Student: The target is a bacterial VOC domain-containing protein: MIDHFEIKVVDVNACVGFYSKVLTPLGIELKWSDEAAAGFGLVGEPNTRFLIEKGAQSAPCHIAFKANDKASVEAFHKAGIEAGFTCNGEPGLREHYAPNYYAAFLYDPDGNNIEAVVYL

The starting nanobody, numbered sequentially like the target, is: QLQLQESGPGLVKPSETLSLTCTVSGGPVIVRGRLWSWIRQPPGKGLEWIGHISYSGLTYYNPSLKNRVTISVDTSKNQFSLKLSSVTAADTAVYYCARVDGRTGEIDSRGQGTLVTVSS

The predicted pose of the binder on its target:
Amino acid sequence: MIDHFEIKVVDVNACVGFYSKVLTPLGIELKWSDEAAAGFGLVGEPNTRFLIEKGAQSAPCHIAFKANDKASVEAFHKAGIEAGFTCNGEPGLREHYAPNYYAAFLYDPDGNNIEAVVYL
Amino acid sequence: QLQLQESGPGLVKPSETLSLTCTVSGGPVIVRGRLWSWIRQPPGKGLEWIGHISYSGLTYYNPSLKNRVTISVDTSKNQFSLKLSSVTAADTAVYYCARVDGRTGEIDSRGQGTLVTVSS
């Protein structure tokens, strides 16, 4: 599937704050950052799998990250809400998408639609 | 061309701290998107990644070692360093410093390596 993915963000520091908090329950951690870019990847490996880089953004995108279980989806959403970020869909089943599709949605600082999803 | 050179004691007593310095020449340690890395190879085994630091000071460590590892950068001396505490015979290895591309994970420059033996 996708080996790594990069998006452009207006404010690297703000997005590092968001992704570091909401991706940790999904087993994804900040690997490196500087004033122009940052890399995230799976716990236990040095590799970058998700990158953000400073730049202009013309249209918001949608990214769904795989979660390991229902609790991880809930922790993803809770981490974002407690940090003051905007809900775009509370943890719950979305049976119209697929059987046992359990997901939650947040907006990142640039308005990208960030999802955590697990098939129960 | 970028050159990396490891330096430090080749013999360390059990329970003490292994301390190595990597001197970077032919290019600055202050460089975006690069990870200043420590890697080791125990006798008869494959390479094991220890951890890395970006020039801004952000670190990420191998989880199996992270409670014993400190990596730091000194931008004024163009150096970065490794401290590994509470060593045992299992820490005997050839230690390499390296520069790694944060986007691809490729080693683009590596030192010649230094053998560190943990022995009474």
């Amino acid at each position: 599937m996708i080996d790594h993915f990069e998006i452009k963000v207006v404010d690297v520091n703000a997005c590092v704050g968001f992704y570091s908090k909401v991706l940790t329950p999904l087993g994804i951690e900040l690997k490196w950052s500087d004033e122009a870019a940052a890399g995230f990847g799976l716990v236990g490996e040095p590799n970058t799998r998700f990158l953000i880089e400073k730049g202009a953004q013309s249209a918001p995108c949608h990214i769904a990250f795989k979660a390991n279980d229902k609790a991880s989806v809930e922790a993803f959403h809770k981490a974002g809400i407690e940090a003051g970020f905007t809900c775009n869909g509370e943890p719950g089943l979305r049976e119209h998408y697929a059987p046992n599709y359990y997901a939650a949605f947040l907006y990142d600082p640039d308005g990208n639609n960030i999802e955590a999803v697990v098939y129960l | 061309q970028l050159q990396l050179q490891e330096s430090g004691p080749g013999l360390v007593k059990p329970s003490e701290t292994l301390s190595l310095t990597c001197t970077v020449s032919g290019g600055p340690v202050i460089v975006r998107g690069r990870l200043w890395s420590w890697i080791r190879q125990p006798p008869g085994k494959g390479l094991e990644w220890i951890g890395h630091i970006s020039y801004s000071g952000l670190t990420y460590y191998n989880p199996s070692l992270k409670n014993r590892v400190t990596i730091s950068v000194d931008t004024s001396k163009n150096q970065f360093s490794l401290k590994l505490s509470s060593v045992t015979a299992a820490d005997t290895a050839v230690y390499y410093c390296a520069r790694v591309d944060g986007r691809t994970g490729e080693i683009d420059s590596r030192g010649q390596g230094t053998l560190v033996t943990v022995s009474s």

Tutor: All structures and binding effects here are computed, not measured.

Student: In the first trial, what does p.Tyr60Asn do to the binder's affinity?

Tutor: Binder Tyr60 rests against target Glu29 and Lys31, hydrogen-bonding to Lys31 and the Gly44 backbone. The mutation lowers predicted affinity and is dropped. No reliable pose emerges, so blaming the lost ring contacts is only an inference.

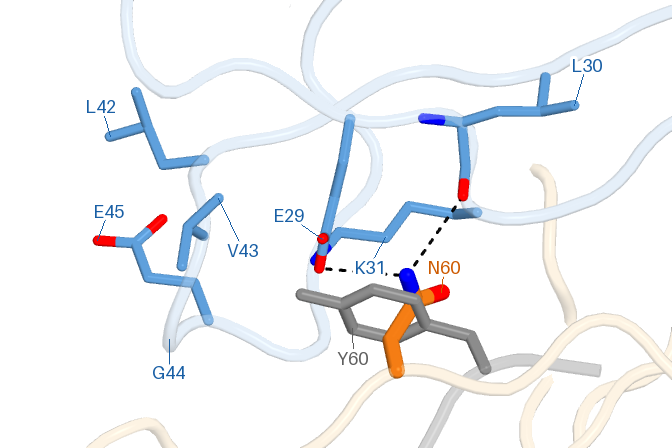
Here p.Tyr60Asn appears near target Glu29, Lys31 and Gly44, with the old side chain gray, the new orange and target residues blue. Each close-up shows one of several predicted models, with close polar atoms joined by dashes; a bond that most other predictions lack is treated as absent in the text.

Student: How does p.Leu58Ile affect recognition?

Tutor: Binder Leu58, in CDR2, touches target Leu30 and Trp32. Predicted recognition improves, making this the current lead. Ile58 keeps only Trp32, while binder Ser54 gains a hydrogen bond to the target's Ser33 backbone. Branching nearer the backbone may help the loop settle.

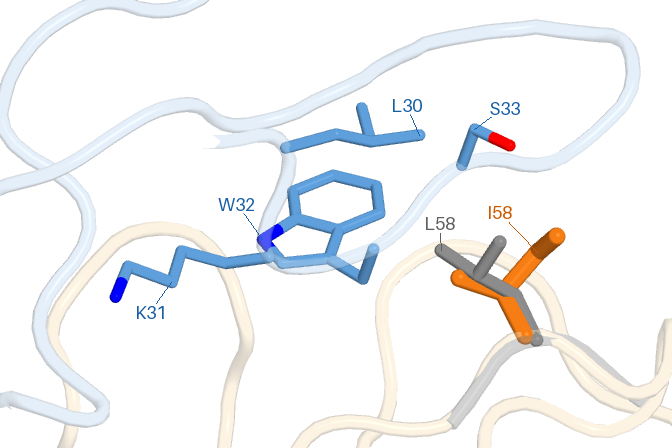
The p.Leu58Ile site is shown with target Leu30, Trp32 and Ser33.

Student: Is p.Tyr60Asn with p.Gly102Thr predicted to bind more strongly?

Tutor: Binder Tyr60 has its original contacts, and the Gly102 backbone, in CDR3, hydrogen-bonds to target Trp32 and Thr48. Yes, predicted binding strengthens, and both mutations join the current lead. In a shifted pose, Asn60 touches target Glu29 and bonds to the Leu30 backbone, while Thr102 adds packing to its bonds with Trp32 and Thr48. Binder Arg32 gains a salt bridge to target Asp34. The shift may accommodate asparagine, but neither mutation is tested alone on this background.

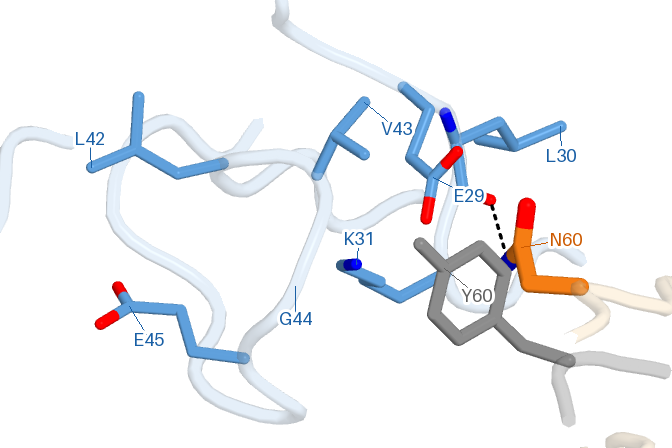
The p.Tyr60Asn site is shown with target Glu29, Leu30 and Lys31.

Student: Estimate whether p.Val100Thr with p.Gly105Ala improves, impairs or maintains binding.

Tutor: In CDR3, Val100 leans on target Pro46, and Gly105 grazes Pro46 and Asn47. The pair is predicted to impair binding. Ala105 meets Asn47, but Thr100 finds no stable partner, and binder Arg32 leaves target Trp32 and Ala37. Lost packing may outweigh binder Trp49's new contacts with target Gly44 through Pro46.

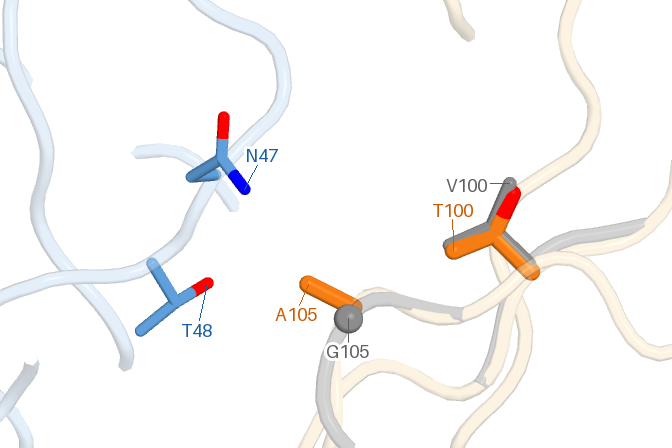
With the old binder laid onto the new pose, p.Val100Thr and p.Gly105Ala appear near target Asn47 and Thr48.

Student: What do p.Ser54Ala and p.Gly105Asp together do to affinity?

Tutor: Binder Ser54 touches target Trp32, while Gly105 skims Pro46 and Asn47. Predicted affinity falls sharply, with no dependable pose. Aspartate might crowd that target loop, but either mutation could be responsible.

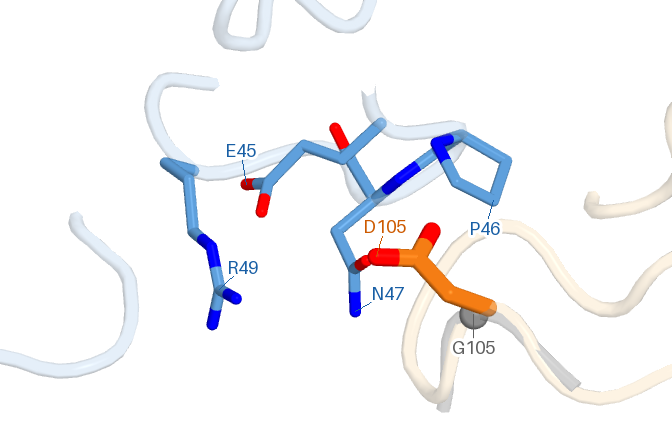
Laid onto the earlier pose, p.Gly105Asp appears near target Glu45, Pro46 and Asn47.

Student: Help me understand how p.Arg32Asn affects recognition.

Tutor: Binder Arg32, in CDR1, lies against target Trp32 and Ala37 and forms a salt bridge with Asp34. Modelled recognition suffers. Asn32 still touches Trp32 and hydrogen-bonds to Asp34, but a neutral amide probably cannot replace the charge attraction.

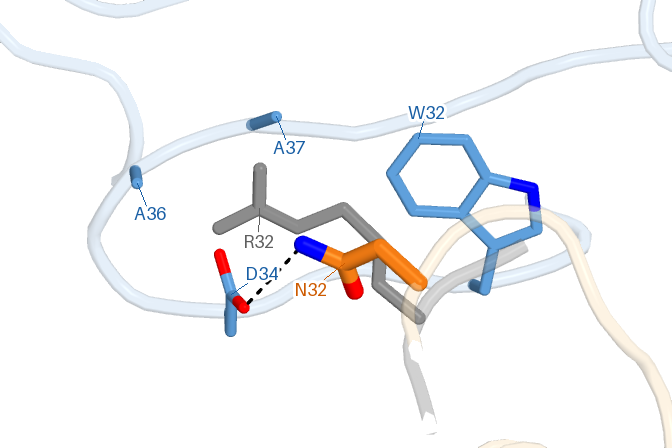
The p.Arg32Asn site is shown with target Trp32, Asp34 and Ala37.

Student: Is p.Arg32Pro with p.Thr102Gly predicted to bind more strongly?

Tutor: Binder Arg32 pairs with target Asp34, and Thr102 holds target Trp32 and Thr48. No, predicted binding is far weaker, and the pose is uncertain. Proline removes the charge and glycine the side-chain packing, so both may contribute.

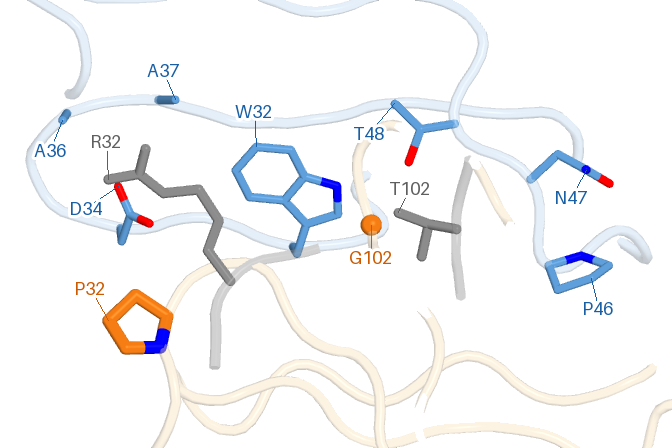
Mutations p.Arg32Pro and p.Thr102Gly appear with target Trp32, Asp34 and Thr48.

Student: What is your estimate for p.Arg32Glu with p.Val100Phe?

Tutor: Binder Arg32 has that same salt bridge, and Val100 contacts target Pro46. Expect greatly impaired binding. The pose moves, Glu32 sits near the like-charged target Asp34, and Phe100 only brushes Pro46. Binder Thr102 also loses its hydrogen bonds. Repulsion is plausible, though this trial doesn't isolate it.

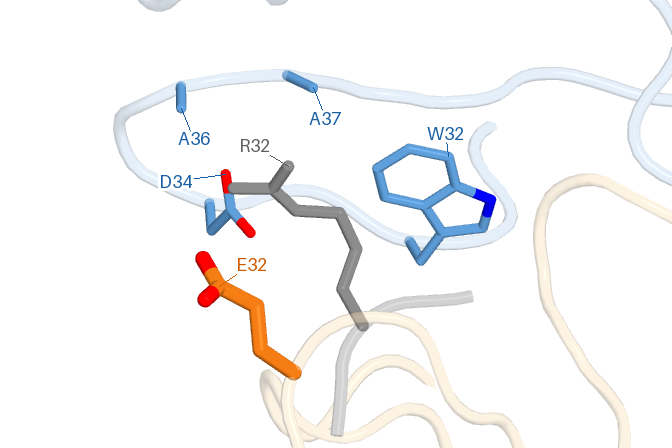
The p.Arg32Glu site is shown with target Trp32 and Asp34.

Student: What do p.Ile30Leu and p.Leu35Phe do to affinity?

Tutor: In CDR1, Ile30 has no lasting target contact, while Leu35 touches target Lys31 and Pro46. They raise predicted affinity, and both enter the current lead. Binder Leu30 still has no steady partner, and Phe35 settles against target Lys31 and Trp32. The pose shifts, giving binder Arg32 a salt bridge to target Glu35. Aromatic packing may explain the gain, but an indirect effect of p.Ile30Leu remains possible.

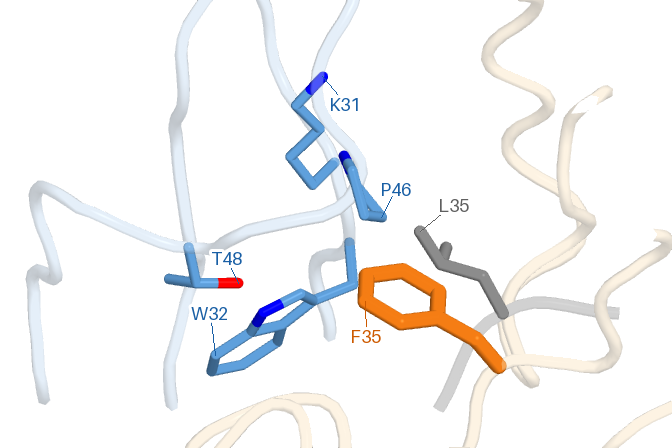
The p.Leu35Phe site is shown with target Lys31, Trp32 and Pro46.

Student: How does recognition respond to p.Ser56Asp with p.Ile58Tyr?

Tutor: Binder Ser56 hydrogen-bonds to the target's Ser33 backbone, and Ile58 lies along target Leu30, Lys31 and Trp32. Predicted recognition suffers badly. Without a trustworthy pose, crowding by tyrosine and repulsion from target Asp34 are only guesses.

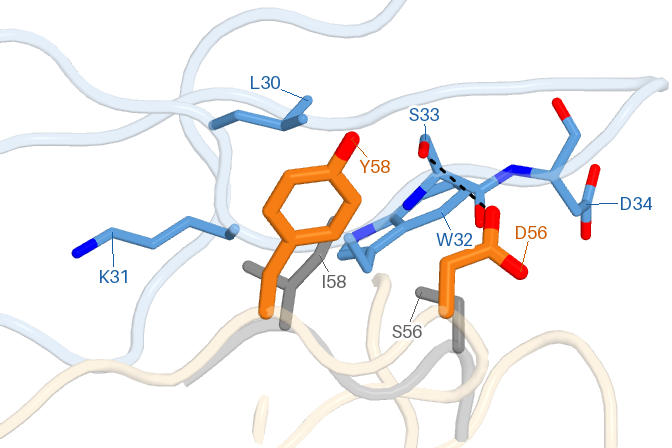
Mutations p.Ser56Asp and p.Ile58Tyr appear with target Leu30 through Asp34.

Student: Is p.Arg103Leu predicted to bind more strongly?

Tutor: Binder Arg103, in CDR3, forms salt bridges with target Glu6 and Glu53 and touches Trp32 and Leu51. No, modelled binding is far weaker. Leu103 contacts target His4 and Leu51, and binder Arg32 loses its bridge to target Glu35. Hydrophobic contact seems a poor substitute for charge pairing here.

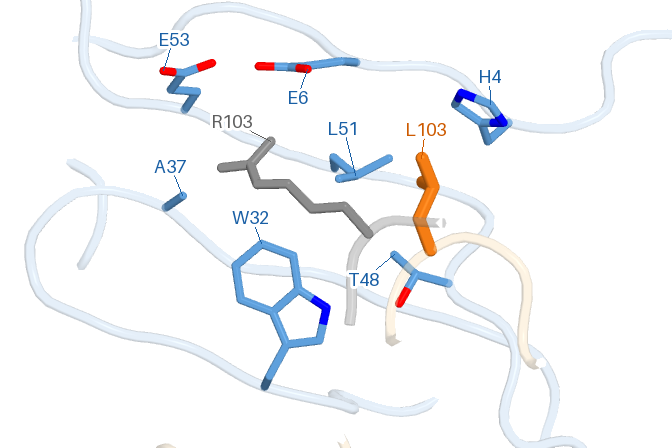
The p.Arg103Leu site is shown with target His4, Glu6, Leu51 and Glu53.

Student: Would p.Tyr55Lys improve, impair or maintain binding?

Tutor: Binder Tyr55, in CDR2, rests on target Trp32 and Asp34, hydrogen-bonding to the latter. The prediction is impaired binding. Lys55 makes no stable contact, and binder Arg32 again loses target Glu35. A nearby acid apparently isn't enough to make lysine useful.

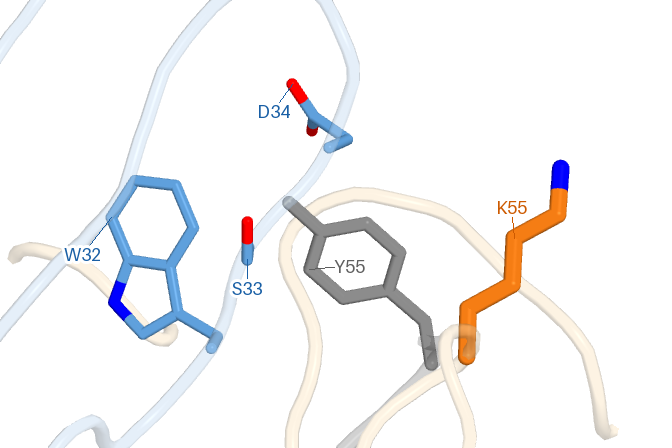
The p.Tyr55Lys site is shown with target Trp32, Ser33 and Asp34.

Student: What does p.Arg32Lys do to affinity?

Tutor: Binder Arg32 pairs with target Asp34 and Glu35. Predicted affinity holds about steady, and the current lead keeps arginine. Lys32 bridges only to Asp34, suggesting that positive charge beside that aspartate is what matters most at this position.

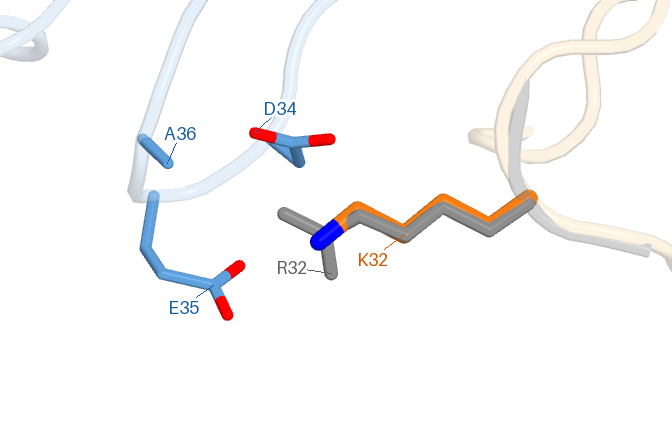
The p.Arg32Lys site is shown with target Asp34 and Glu35.

Student: How does p.Tyr55Gln affect recognition?

Tutor: It replaces the binder ring lying on target Trp32 and Asp34. Computed recognition suffers greatly. Gln55 scarcely reaches target Ser33 and Asp34. Like the lysine result, this suggests a flexible polar chain cannot replace tyrosine's broad surface and well-placed hydroxyl.

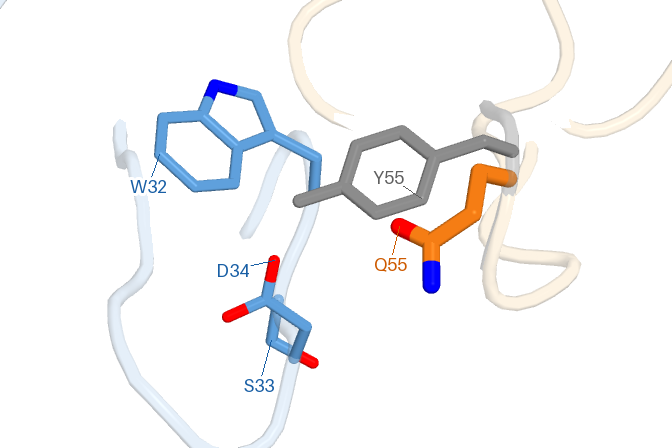
The p.Tyr55Gln site is shown with target Trp32, Ser33 and Asp34.

Student: Is p.Arg103Glu predicted to bind more strongly?

Tutor: Binder Arg103 bridges to target Glu6 and Glu53. No, predicted binding is weaker. Glu103 still touches target Trp32 and Leu51, so the lost salt bridges are the likely cost. The contacts don't clearly explain why reversing the charge hurts less than leucine does.

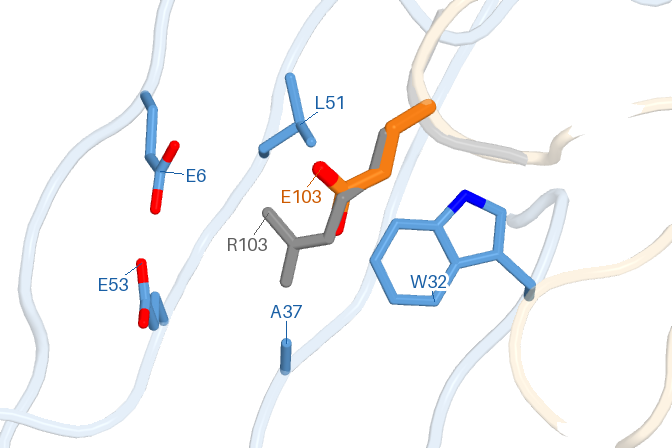
The p.Arg103Glu site is shown with target Glu6, Trp32, Leu51 and Glu53.

Student: Estimate the effect of p.Phe35Asp with p.Thr102Gln.

Tutor: Binder Phe35 contacts target Lys31 and Trp32, while Thr102 touches Trp32 and bonds through its backbone to Trp32 and Thr48. Predicted binding is severely impaired. Gln102 preserves those contacts, but Asp35 hardly meets Trp32, and binder Tyr55 loses its Trp32 packing and Asp34 hydrogen bond. Trading a ring for a charge may loosen this patch, though the mutations aren't tested separately.

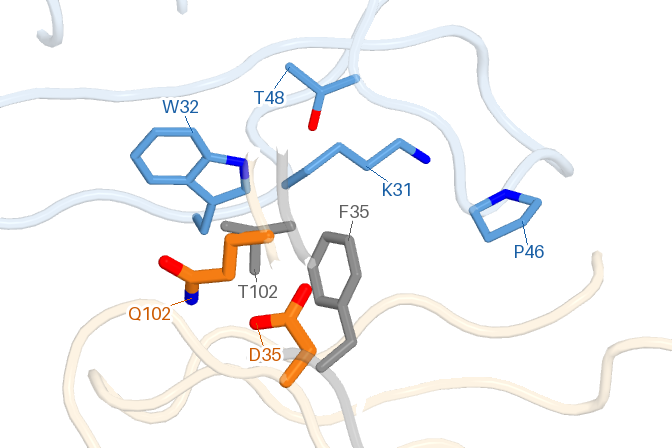
Mutations p.Phe35Asp and p.Thr102Gln appear with target Lys31, Trp32 and Thr48.

Student: What do p.His52Trp and p.Ile58Asp do to affinity?

Tutor: In CDR2, His52 touches target Pro46, and Ile58 covers target Leu30 through Trp32. Predicted affinity drops steeply, leaving no convincing pose. Tryptophan may be too bulky, or aspartate too costly to bury.

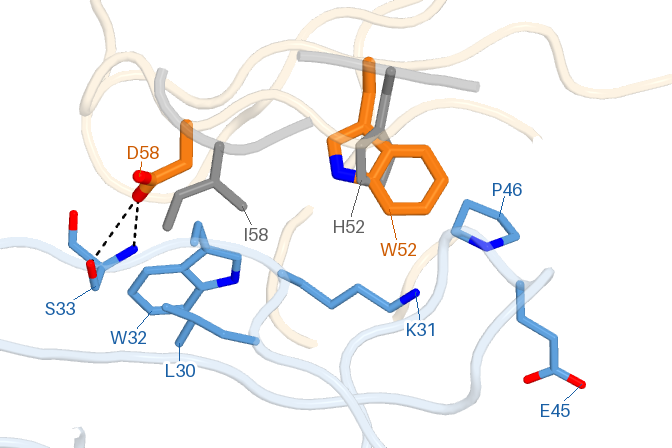
Mutations p.His52Trp and p.Ile58Asp appear with target Leu30, Lys31, Trp32 and Pro46.

Student: Which design is best overall?

Tutor: The current lead, carrying p.Ile30Leu, p.Leu35Phe, p.Leu58Ile, p.Tyr60Asn and p.Gly102Thr, has a confidently modelled interface and is predicted to bind far better than the start: QLQLQESGPGLVKPSETLSLTCTVSGGPVLVRGRFWSWIRQPPGKGLEWIGHISYSGITNYNPSLKNRVTISVDTSKNQFSLKLSSVTAADTAVYYCARVDTRTGEIDSRGQGTLVTVSS

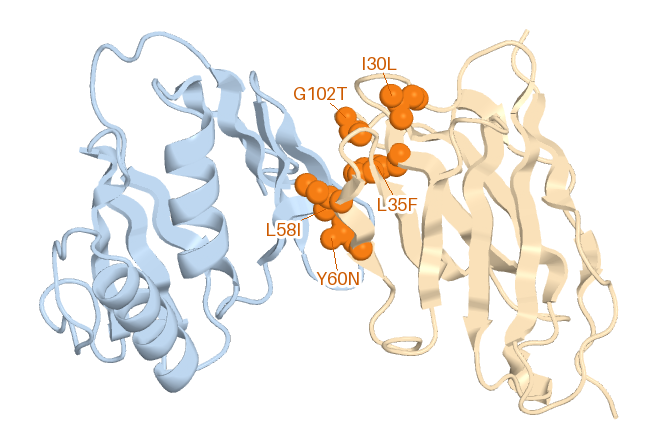
The whole complex shows the target in pale blue and the binder in pale orange, with changed side chains as orange spheres.

Student: So what does this target want from a binder?

Tutor: The predictions favor surrounding target Trp32 with aromatic binder residues at 35 and 55, isoleucine at 58 and threonine at 102. They also favor positive charge facing the acidic patches: arginine or lysine at binder 32 for target Asp34, and arginine at 103 for target Glu6 and Glu53. The binder's small polar Ser56 and Asn60 hydrogen-bond to the target's backbone, while its Trp49, His52 and Pro63 cover the target loop from Val43 to Pro46.

They disfavor removing those positive charges or replacing binder Tyr55 with a flexible polar chain. Aspartate at binder 35, 56, 58 or 105 also looks best avoided, although that warning, like the preferences at 35, 60 and 102, rests on paired mutations.